The target is a bacterial CarD-like/TRCF RNAP-interacting domain-containing protein.

Target sequence: MFKVGDKVIHNSYGLCEIATIENQDTYYGKQNCYIIYMQKTKIMIPVVHAEMLRYPIKKEEVVKVLEVLGKTDGLSDEIPCKERIKVFTEKLVSNDILKIAEVLRNLTGLDTVDKLKGPEKNLFERINKILSDEISFVQNISKQEAQRLIHTCLKKIRESAKCHKK

Starting binder: QKLRMFFLDTKGQGPWSIFEVDDPEIIEILKEFMKVVKKKRGGISDEEYDKEMDKLFEEAKKNEDLQNIFAVILFDDAEEEFEKQKQ

Folding the sequences together gives this model.
């Protein structure tokens, strides 16, 4: 159970903070919810359904994330976009940072050869932000520095994608 | 005017992410998204759907709240949203 003030990773919003816990009217009745504030949005997550939240990884685990980003494995661009989105969504729902890194690697490969479709473009931008924010937080480095680390690790998949010419 | 959106998990039962927003600009863009979803159900081509979604994605880049909302929609593969409009 998370506490007020905890930094957590949401599988969609990325790094956020538990502002308070409030009893809220939901579609299925009153439930205790974690409350997270964005600029103009109040986000409410029922405490009993908090599987989409996790604590940030430990600092020493960042190297494993970077290693996954540095691999050259990717989904074939022959797979229809709807099928790719399903694979990507399953990995993201897991809230497993290594699976999320795999998704970013695959999306980077597709982006390099200009094969991203609309929903995948949104996802690509979002995952890049989520990983950058978490790495920036965990390593106590700037977001810009975290973005540079990620970009450098993705060099191999970009080179591999260009060589396959499709 | 407030808009409350409920997102289902991949099982359709929960856990839910519940958004509450009262910003008219955000609400307007979410209404446009629902129109695009209805067009997809009406059988527009994948190419036309992608173009419409690209427009909405570009609009969303200007607003972090919209980026977060659209990310949840993609996660759930979720064209099934519950709206509870409040006055």
């Amino acid at each position: 159970m998370f506490k007020v003030g905890d930094k957590v990773i949401h599988n969609s919003y990325g790094l956020c903070e538990i502002a308070t816990i409030e009893n809220q009217d939901t579609y299925y009745g009153k439930q205790n919810c974690y409350i997270i504030y964005m600029q103009k949005t109040k986000i409410m997550i029922p405490v009993v359904h908090a599987e989409m939240l996790r604590y940030p990884i430990k600092k020493e685990e960042v190297v494993k994330v970077l290693e996954v980003l540095g691999k050259t494995d990717g989904l074939s661009d022959e797979i229809p976009c709807k099928e790719r989105i399903k694979v990507f969504t399953e990995k993201l729902v897991s809230n497993d940072i290594l699976k999320i890194a795999e998704v970013l690697r695959n999306l980077t490969g597709l982006d390099t050869v200009d094969k991203l479709k609309g929903p995948e473009k949104n996802l690509f931008e979002r995952i890049n932000k989520i990983l950058s924010d978490e790495i920036s937080f965990v390593q106590n480095i700037s977001k810009q520095e975290a973005q540079r680390l990620i970009h450098t690790c993705l060099k191999k998949i970009r080179e591999s994608a260009k060589c396959h010419k499709k | 005017q407030k808009l409350r959106m409920f997102f289902l998990d991949t099982k359709g039962q929960g856990p839910w992410s519940i958004f509450e927003v009262d910003d008219p600009e955000i609400i307007e863009i979410l209404k446009e998204f629902m129109k695009v979803v209805k067009k997809k159900r009406g059988g527009i081509s994948d190419e036309e759907y992608d173009k419409e979604m690209d427009k909405l994605f570009e609009e969303a880049k200007k607003n972090e709240d919209l980026q977060n909302i659209f990310a949840v929609i993609l996660f759930d593969d979720a064209e099934e949203e519950f709206e509870k409009q409040k006055q």

Every structure and outcome here is a computed prediction, not a measurement.

Problem: Binder I18, on strand 2, rests against target T26 and M44 and pairs backbones with M44. Does I18F send predicted binding up, down, or leave it flat?

Solution: Flat, so the starting design remains the running best. The ring keeps those contacts and reaches target Y28 and P46, to no clear benefit.

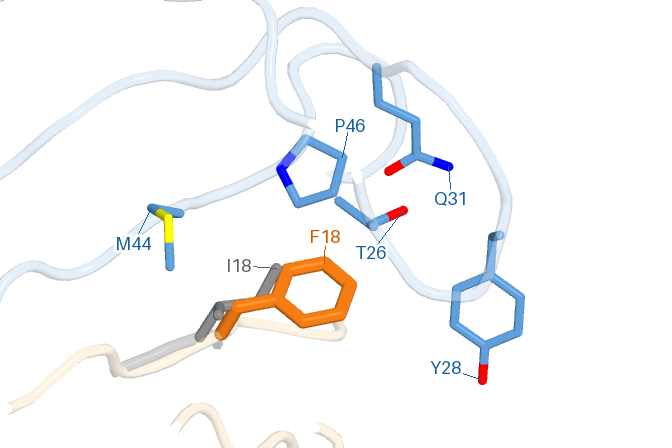
I18F near target T26, Y28, M44 and P46, with the old side chain gray, the new one orange and target residues blue. Only one of the repeated predictions is pictured each time, with dashes for its possible hydrogen bonds; the text goes by what most predictions agree on, which may be fewer bonds.

Problem: Binder D50, on helix 2, grazes target P119. Would skipping D50S mean missing a better binder?

Solution: No, it is predicted to bind about the same. Serine makes no lasting contact, suggesting that the aspartate contributes little here.

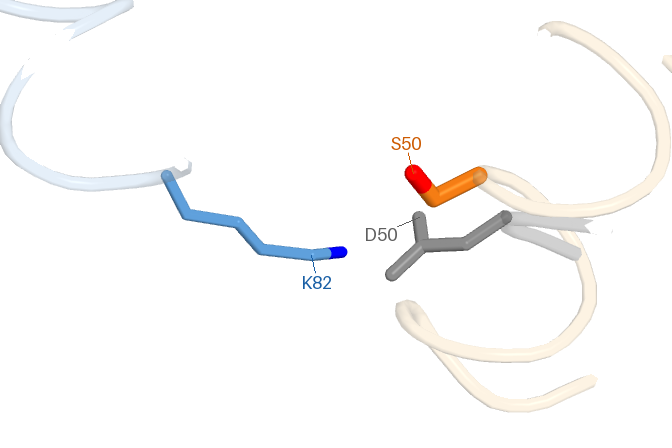
D50S near target K82, with the old binder overlaid on the new pose.

Problem: Binder S17, on strand 2, only brushes target H10, Y13, M44 and M52. Is the S17Q variant stronger or weaker?

Solution: Stronger in the prediction, and it becomes the running best. Glutamine hydrogen-bonds to target H10 and Y13 and lies against Y13 and I43. Its extra length probably brings a polar group to partners that serine can hardly reach.

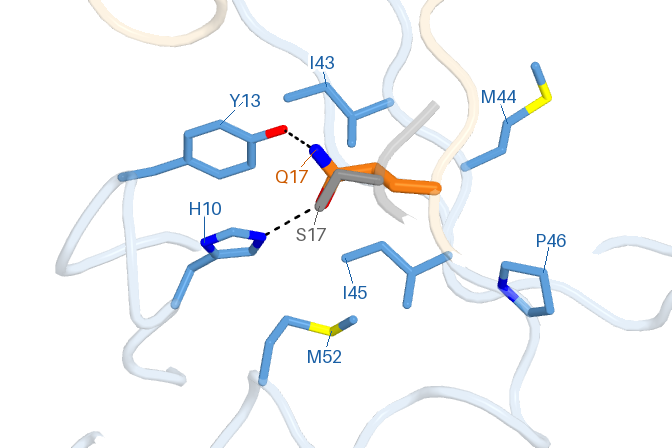
S17Q with target H10, Y13 and I43.

Problem: Binder D65, on helix 3, hydrogen-bonds to the backbone of target Q39, K40 and T41, and to T41's side chain. Does D65E cost any binding?

Solution: No, predicted binding holds, and the running best keeps D65. Glutamate preserves most of those bonds and touches target M38, so either acid seems to suit this loop.

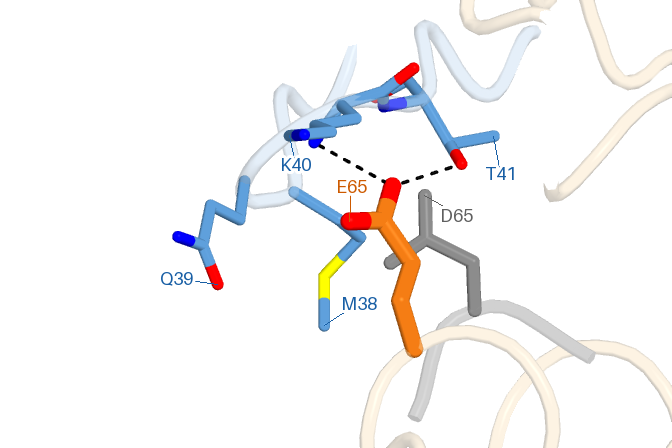
D65E with target M38, Q39, K40 and T41.

Problem: Binder E20, on strand 2, pairs backbones with target K42 and leans on K42 and M44. Up, down, or flat with E20R?

Solution: Predicted binding goes far down, and the variant cannot be placed reliably on the target. A likely cause is that a positive charge replaces a negative one beside the target's lysine, disrupting the strand pairing.

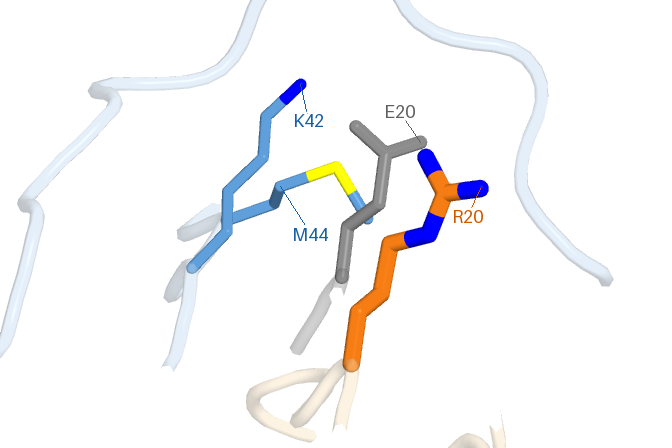
E20R with target K42 and M44.

Problem: Binder K86, in the tail, has no lasting target contact. Would passing over K86R forfeit an improvement?

Solution: No, modelled binding is about the same. Arginine finds no partner on the target either.

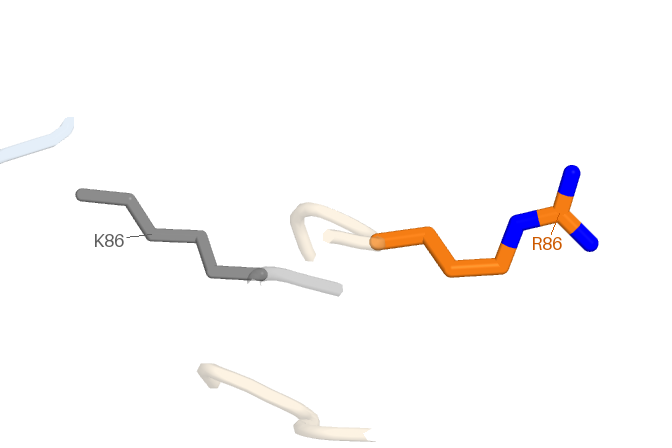
K86R, with the old binder overlaid on the new pose and no target residue close enough to draw.

Problem: Binder I26, on helix 1, lightly touches target K40 and T41. Which word fits I26R, stronger or weaker?

Solution: Stronger, as computed, so I26R joins S17Q in the running best. Arginine lies against target K40, despite their like charges, while binder E64 settles against target K129. The added packing may outweigh the repulsion, but the contacts do not clearly explain the gain.

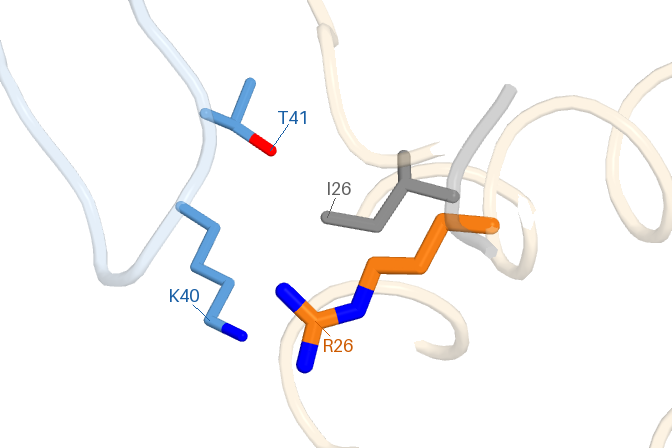
I26R with target K40 and T41.

Problem: Binder E20 contacts target K42 and M44, while binder E64, on helix 3, forms a salt bridge with target K129. Does E20N+E64D cost anything?

Solution: Yes, predicted binding falls sharply, leaving no dependable pose. Either replacement could be responsible, although both variants that remove E20 fare badly, which suggests that its acid matters.

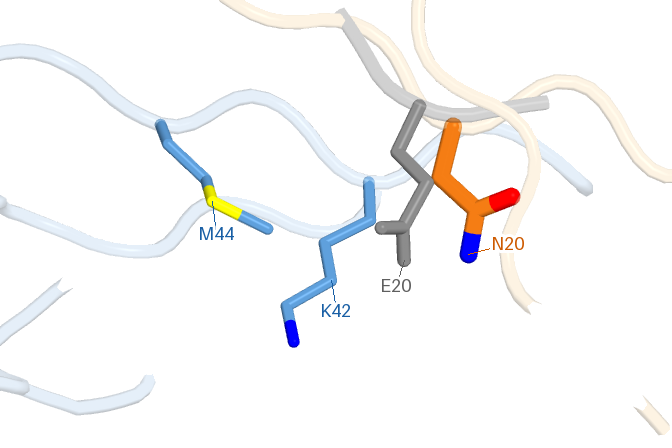
E20N with target K42 and M44.

Problem: Binder Q67, on helix 3, hydrogen-bonds to target N122. Does Q67N move binding up, down, or not at all?

Solution: Down in the prediction, so Q67 stays. The shorter asparagine still bonds to target N122 and adds a backbone hydrogen bond, so the contacts leave the loss unexplained.

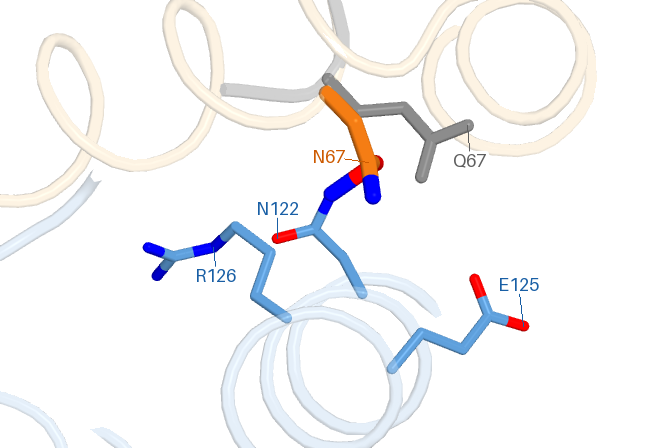
Q67N with target N122, E125 and R126.

Problem: The binder's own K40, on helix 1, makes no persistent target contact. Would dropping K40R mean losing a better binder?

Solution: No, expected binding is about equal. Arginine comes near target K82, a like charge that offers no obvious attraction.

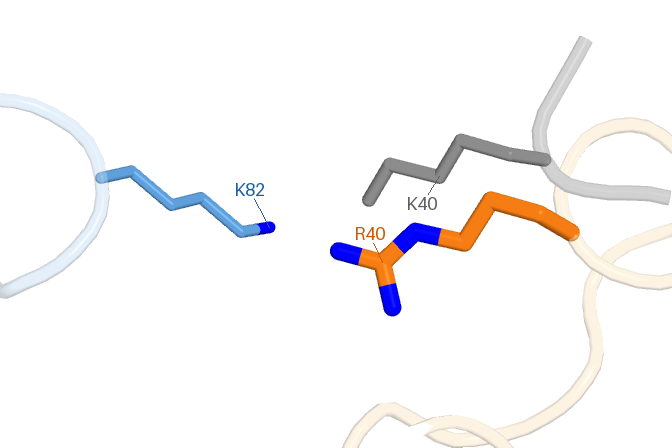
Binder K40R near target K82.

Problem: Binder M53, on helix 2, has no regular target partner, and binder F75, on helix 3, touches target T89. Is M53H+F75E stronger or weaker?

Solution: Neither; predicted binding is about level, and the pair is left behind. Histidine skims target G118, P119 and N122, while glutamate loses the ring's contact. The ring may be dispensable, or the two effects may cancel.

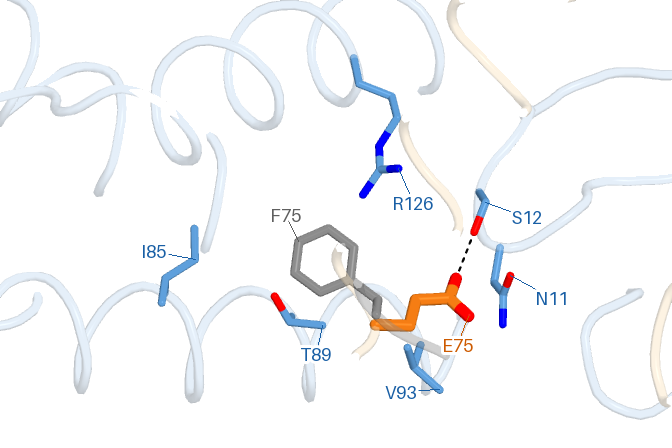
F75E with target I85, T89, V93 and R126.

Problem: Binder W16, on strand 2, sits against target H49 and E51. Does W16I carry a cost?

Solution: No, it gains predicted binding and enters the running best. Isoleucine keeps target H49 and trades E51 for M52, plausibly a better partner for a nonpolar side chain.

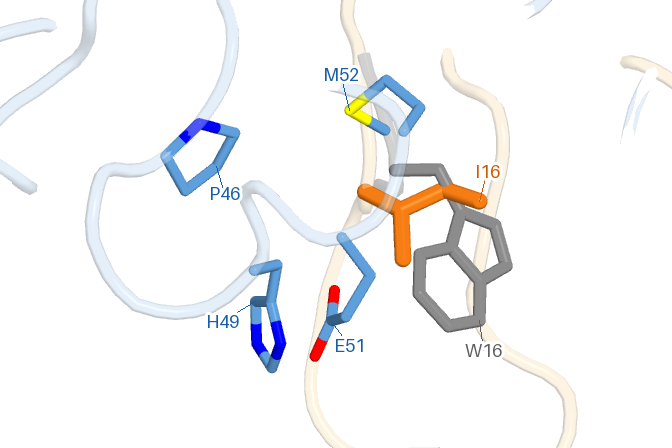
W16I with target H49, E51 and M52.

Problem: Binder Q85, in the tail, has no stable hold on the target. Up, down, or flat for Q85I?

Solution: Predicted binding is flat. Isoleucine also stays out of the interface, so its hydrophobic surface presumably goes unused.

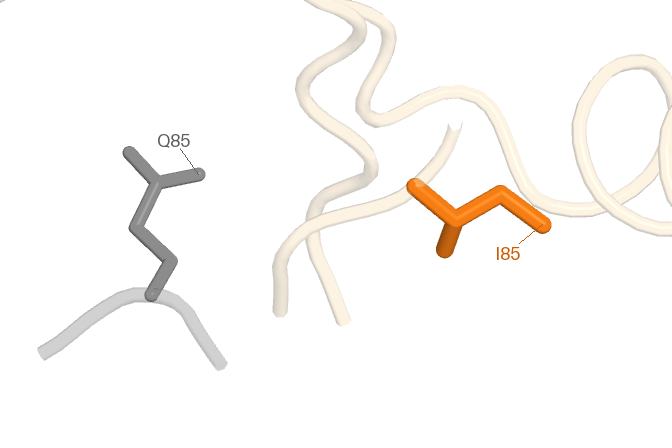
Q85I, with the old binder overlaid on the new pose and no target residue within drawing range.

Problem: Binder M53 still lacks a consistent target contact. Would leaving out M53F mean missing a better binder?

Solution: No, predicted binding declines. The ring meets target N122 and other contacts form, but binder L8 and P15 lose target Y27. The rigid ring may shift the binder's seating, though the contacts do not settle the cause.

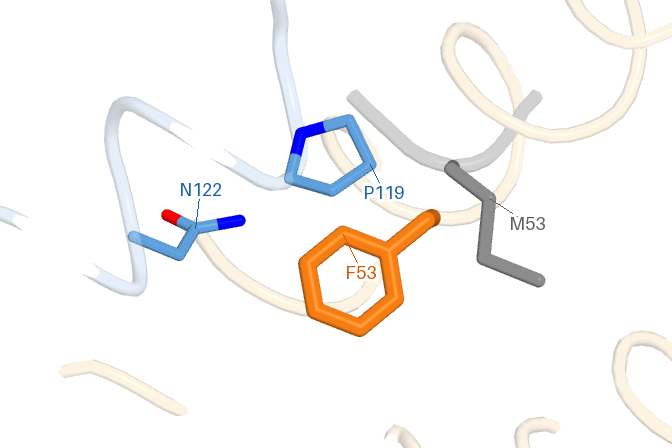
M53F with target P119 and N122.

Problem: Binder G14, in the loop before strand 2, just grazes target Y28. Stronger or weaker with G14M?

Solution: Neither; modelled binding is about equal, and glycine stays. Methionine only brushes target Y28, Q31 and H49, probably too lightly to matter.

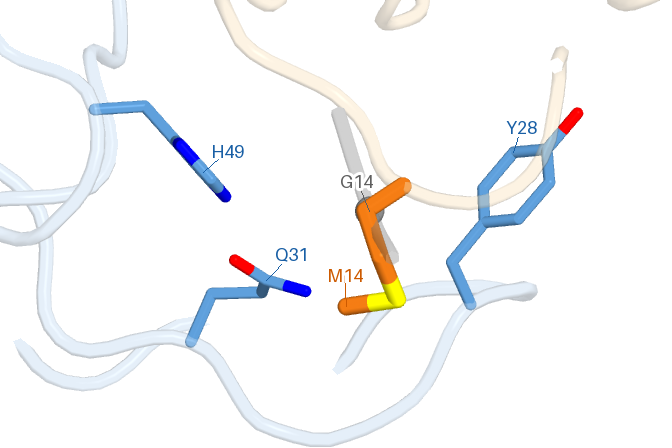
G14M with target Y28, Q31 and H49.

Problem: Binder I16 nestles against target H49 and M52. Does I16Y give up any binding?

Solution: No, predicted binding holds, though the running best keeps isoleucine. Tyrosine retains only target H49, while hydrogen bonds to target R126 and Y27 appear elsewhere and may compensate. A ring is thus tolerated here, and tryptophan's drawback may be its bulk.

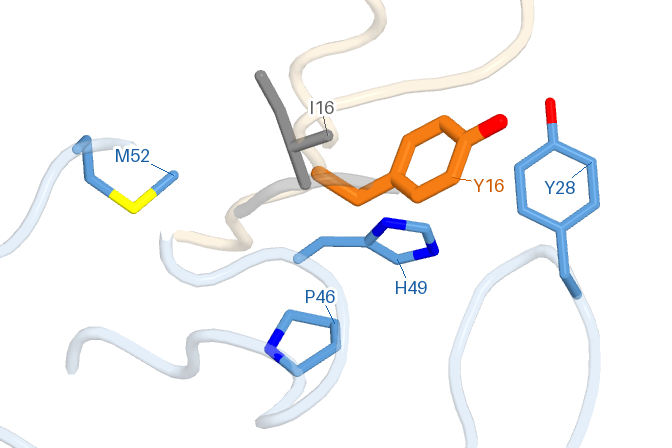
I16Y with target Y28, P46, H49 and M52.

Problem: Binder V21, on strand 2, rests on target T41, and binder M53 has no firm contact. Is binding up, down, or flat for V21G+M53L?

Solution: Far down, as predicted. Neither new residue holds a target contact, and binder I16 loses target M52. Glycine removes a side chain and may loosen the pairing strand, but its effect cannot be separated from the leucine's.

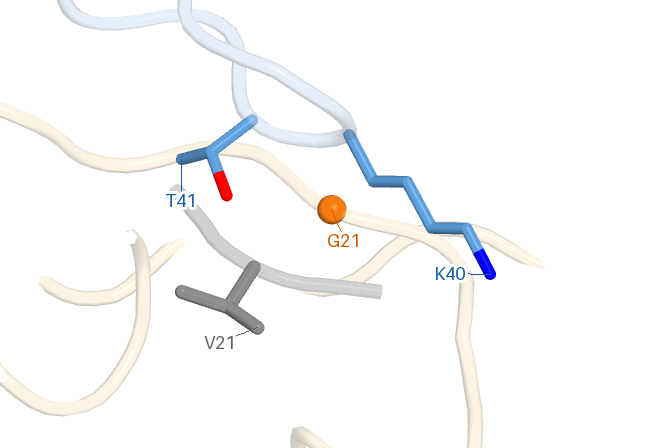
V21G with target K40 and T41.

Problem: On helix 3, binder N68 touches target Y13, and binder A71 skims target R126. Would skipping N68A+A71Q mean missing a better binder?

Solution: Yes, it is predicted to bind better and becomes the running best. Alanine fits against target Y13 and M38. Glutamine hydrogen-bonds to target S12 and the N11 backbone, and lies against S12 and L123. A small side chain and a long polar one a helical turn apart may complement each other, but neither is tested alone.

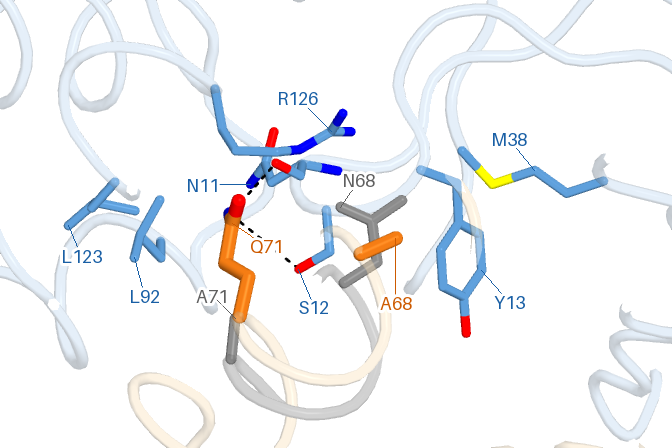
N68A+A71Q with target N11, S12, Y13, M38 and L123.

The overall best carries W16I+S17Q+I26R+N68A+A71Q. It has a confidently modelled interface and is predicted to bind far better than the start.

Final binder: QKLRMFFLDTKGQGPIQIFEVDDPERIEILKEFMKVVKKKRGGISDEEYDKEMDKLFEEAKKNEDLQAIFQVILFDDAEEEFEKQKQ

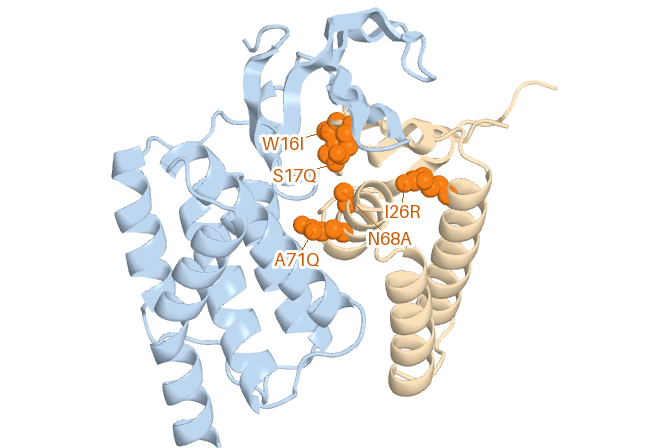
The final complex, with the target pale blue, the binder pale orange and side chains that differ from the start as orange spheres.

The predictions favor a binder strand that pairs with target K42 and M44 through the backbones of binder positions 20 and 18. Along that strand, they favor isoleucine or tyrosine over tryptophan at 16, glutamine at 17 to reach target Y13, and glutamate at 20 beside target K42. Hydrophobic side chains at 18, 19 and 21 cover target M44, Y13, I43 and T41.

On the binder's helices, they favor arginine over isoleucine at 26, glutamine over asparagine at 67, and alanine at 68 together with glutamine at 71. Either acid at 65 serves to grip the target backbone around K40, and the best design keeps the salt bridge from binder E64 to target K129.

They argue against arginine at binder position 20, phenylalanine at 53, and the pairs E20N+E64D and V21G+M53L. Replacements in the tail, or ones that merely brush the target, bring no predicted gain.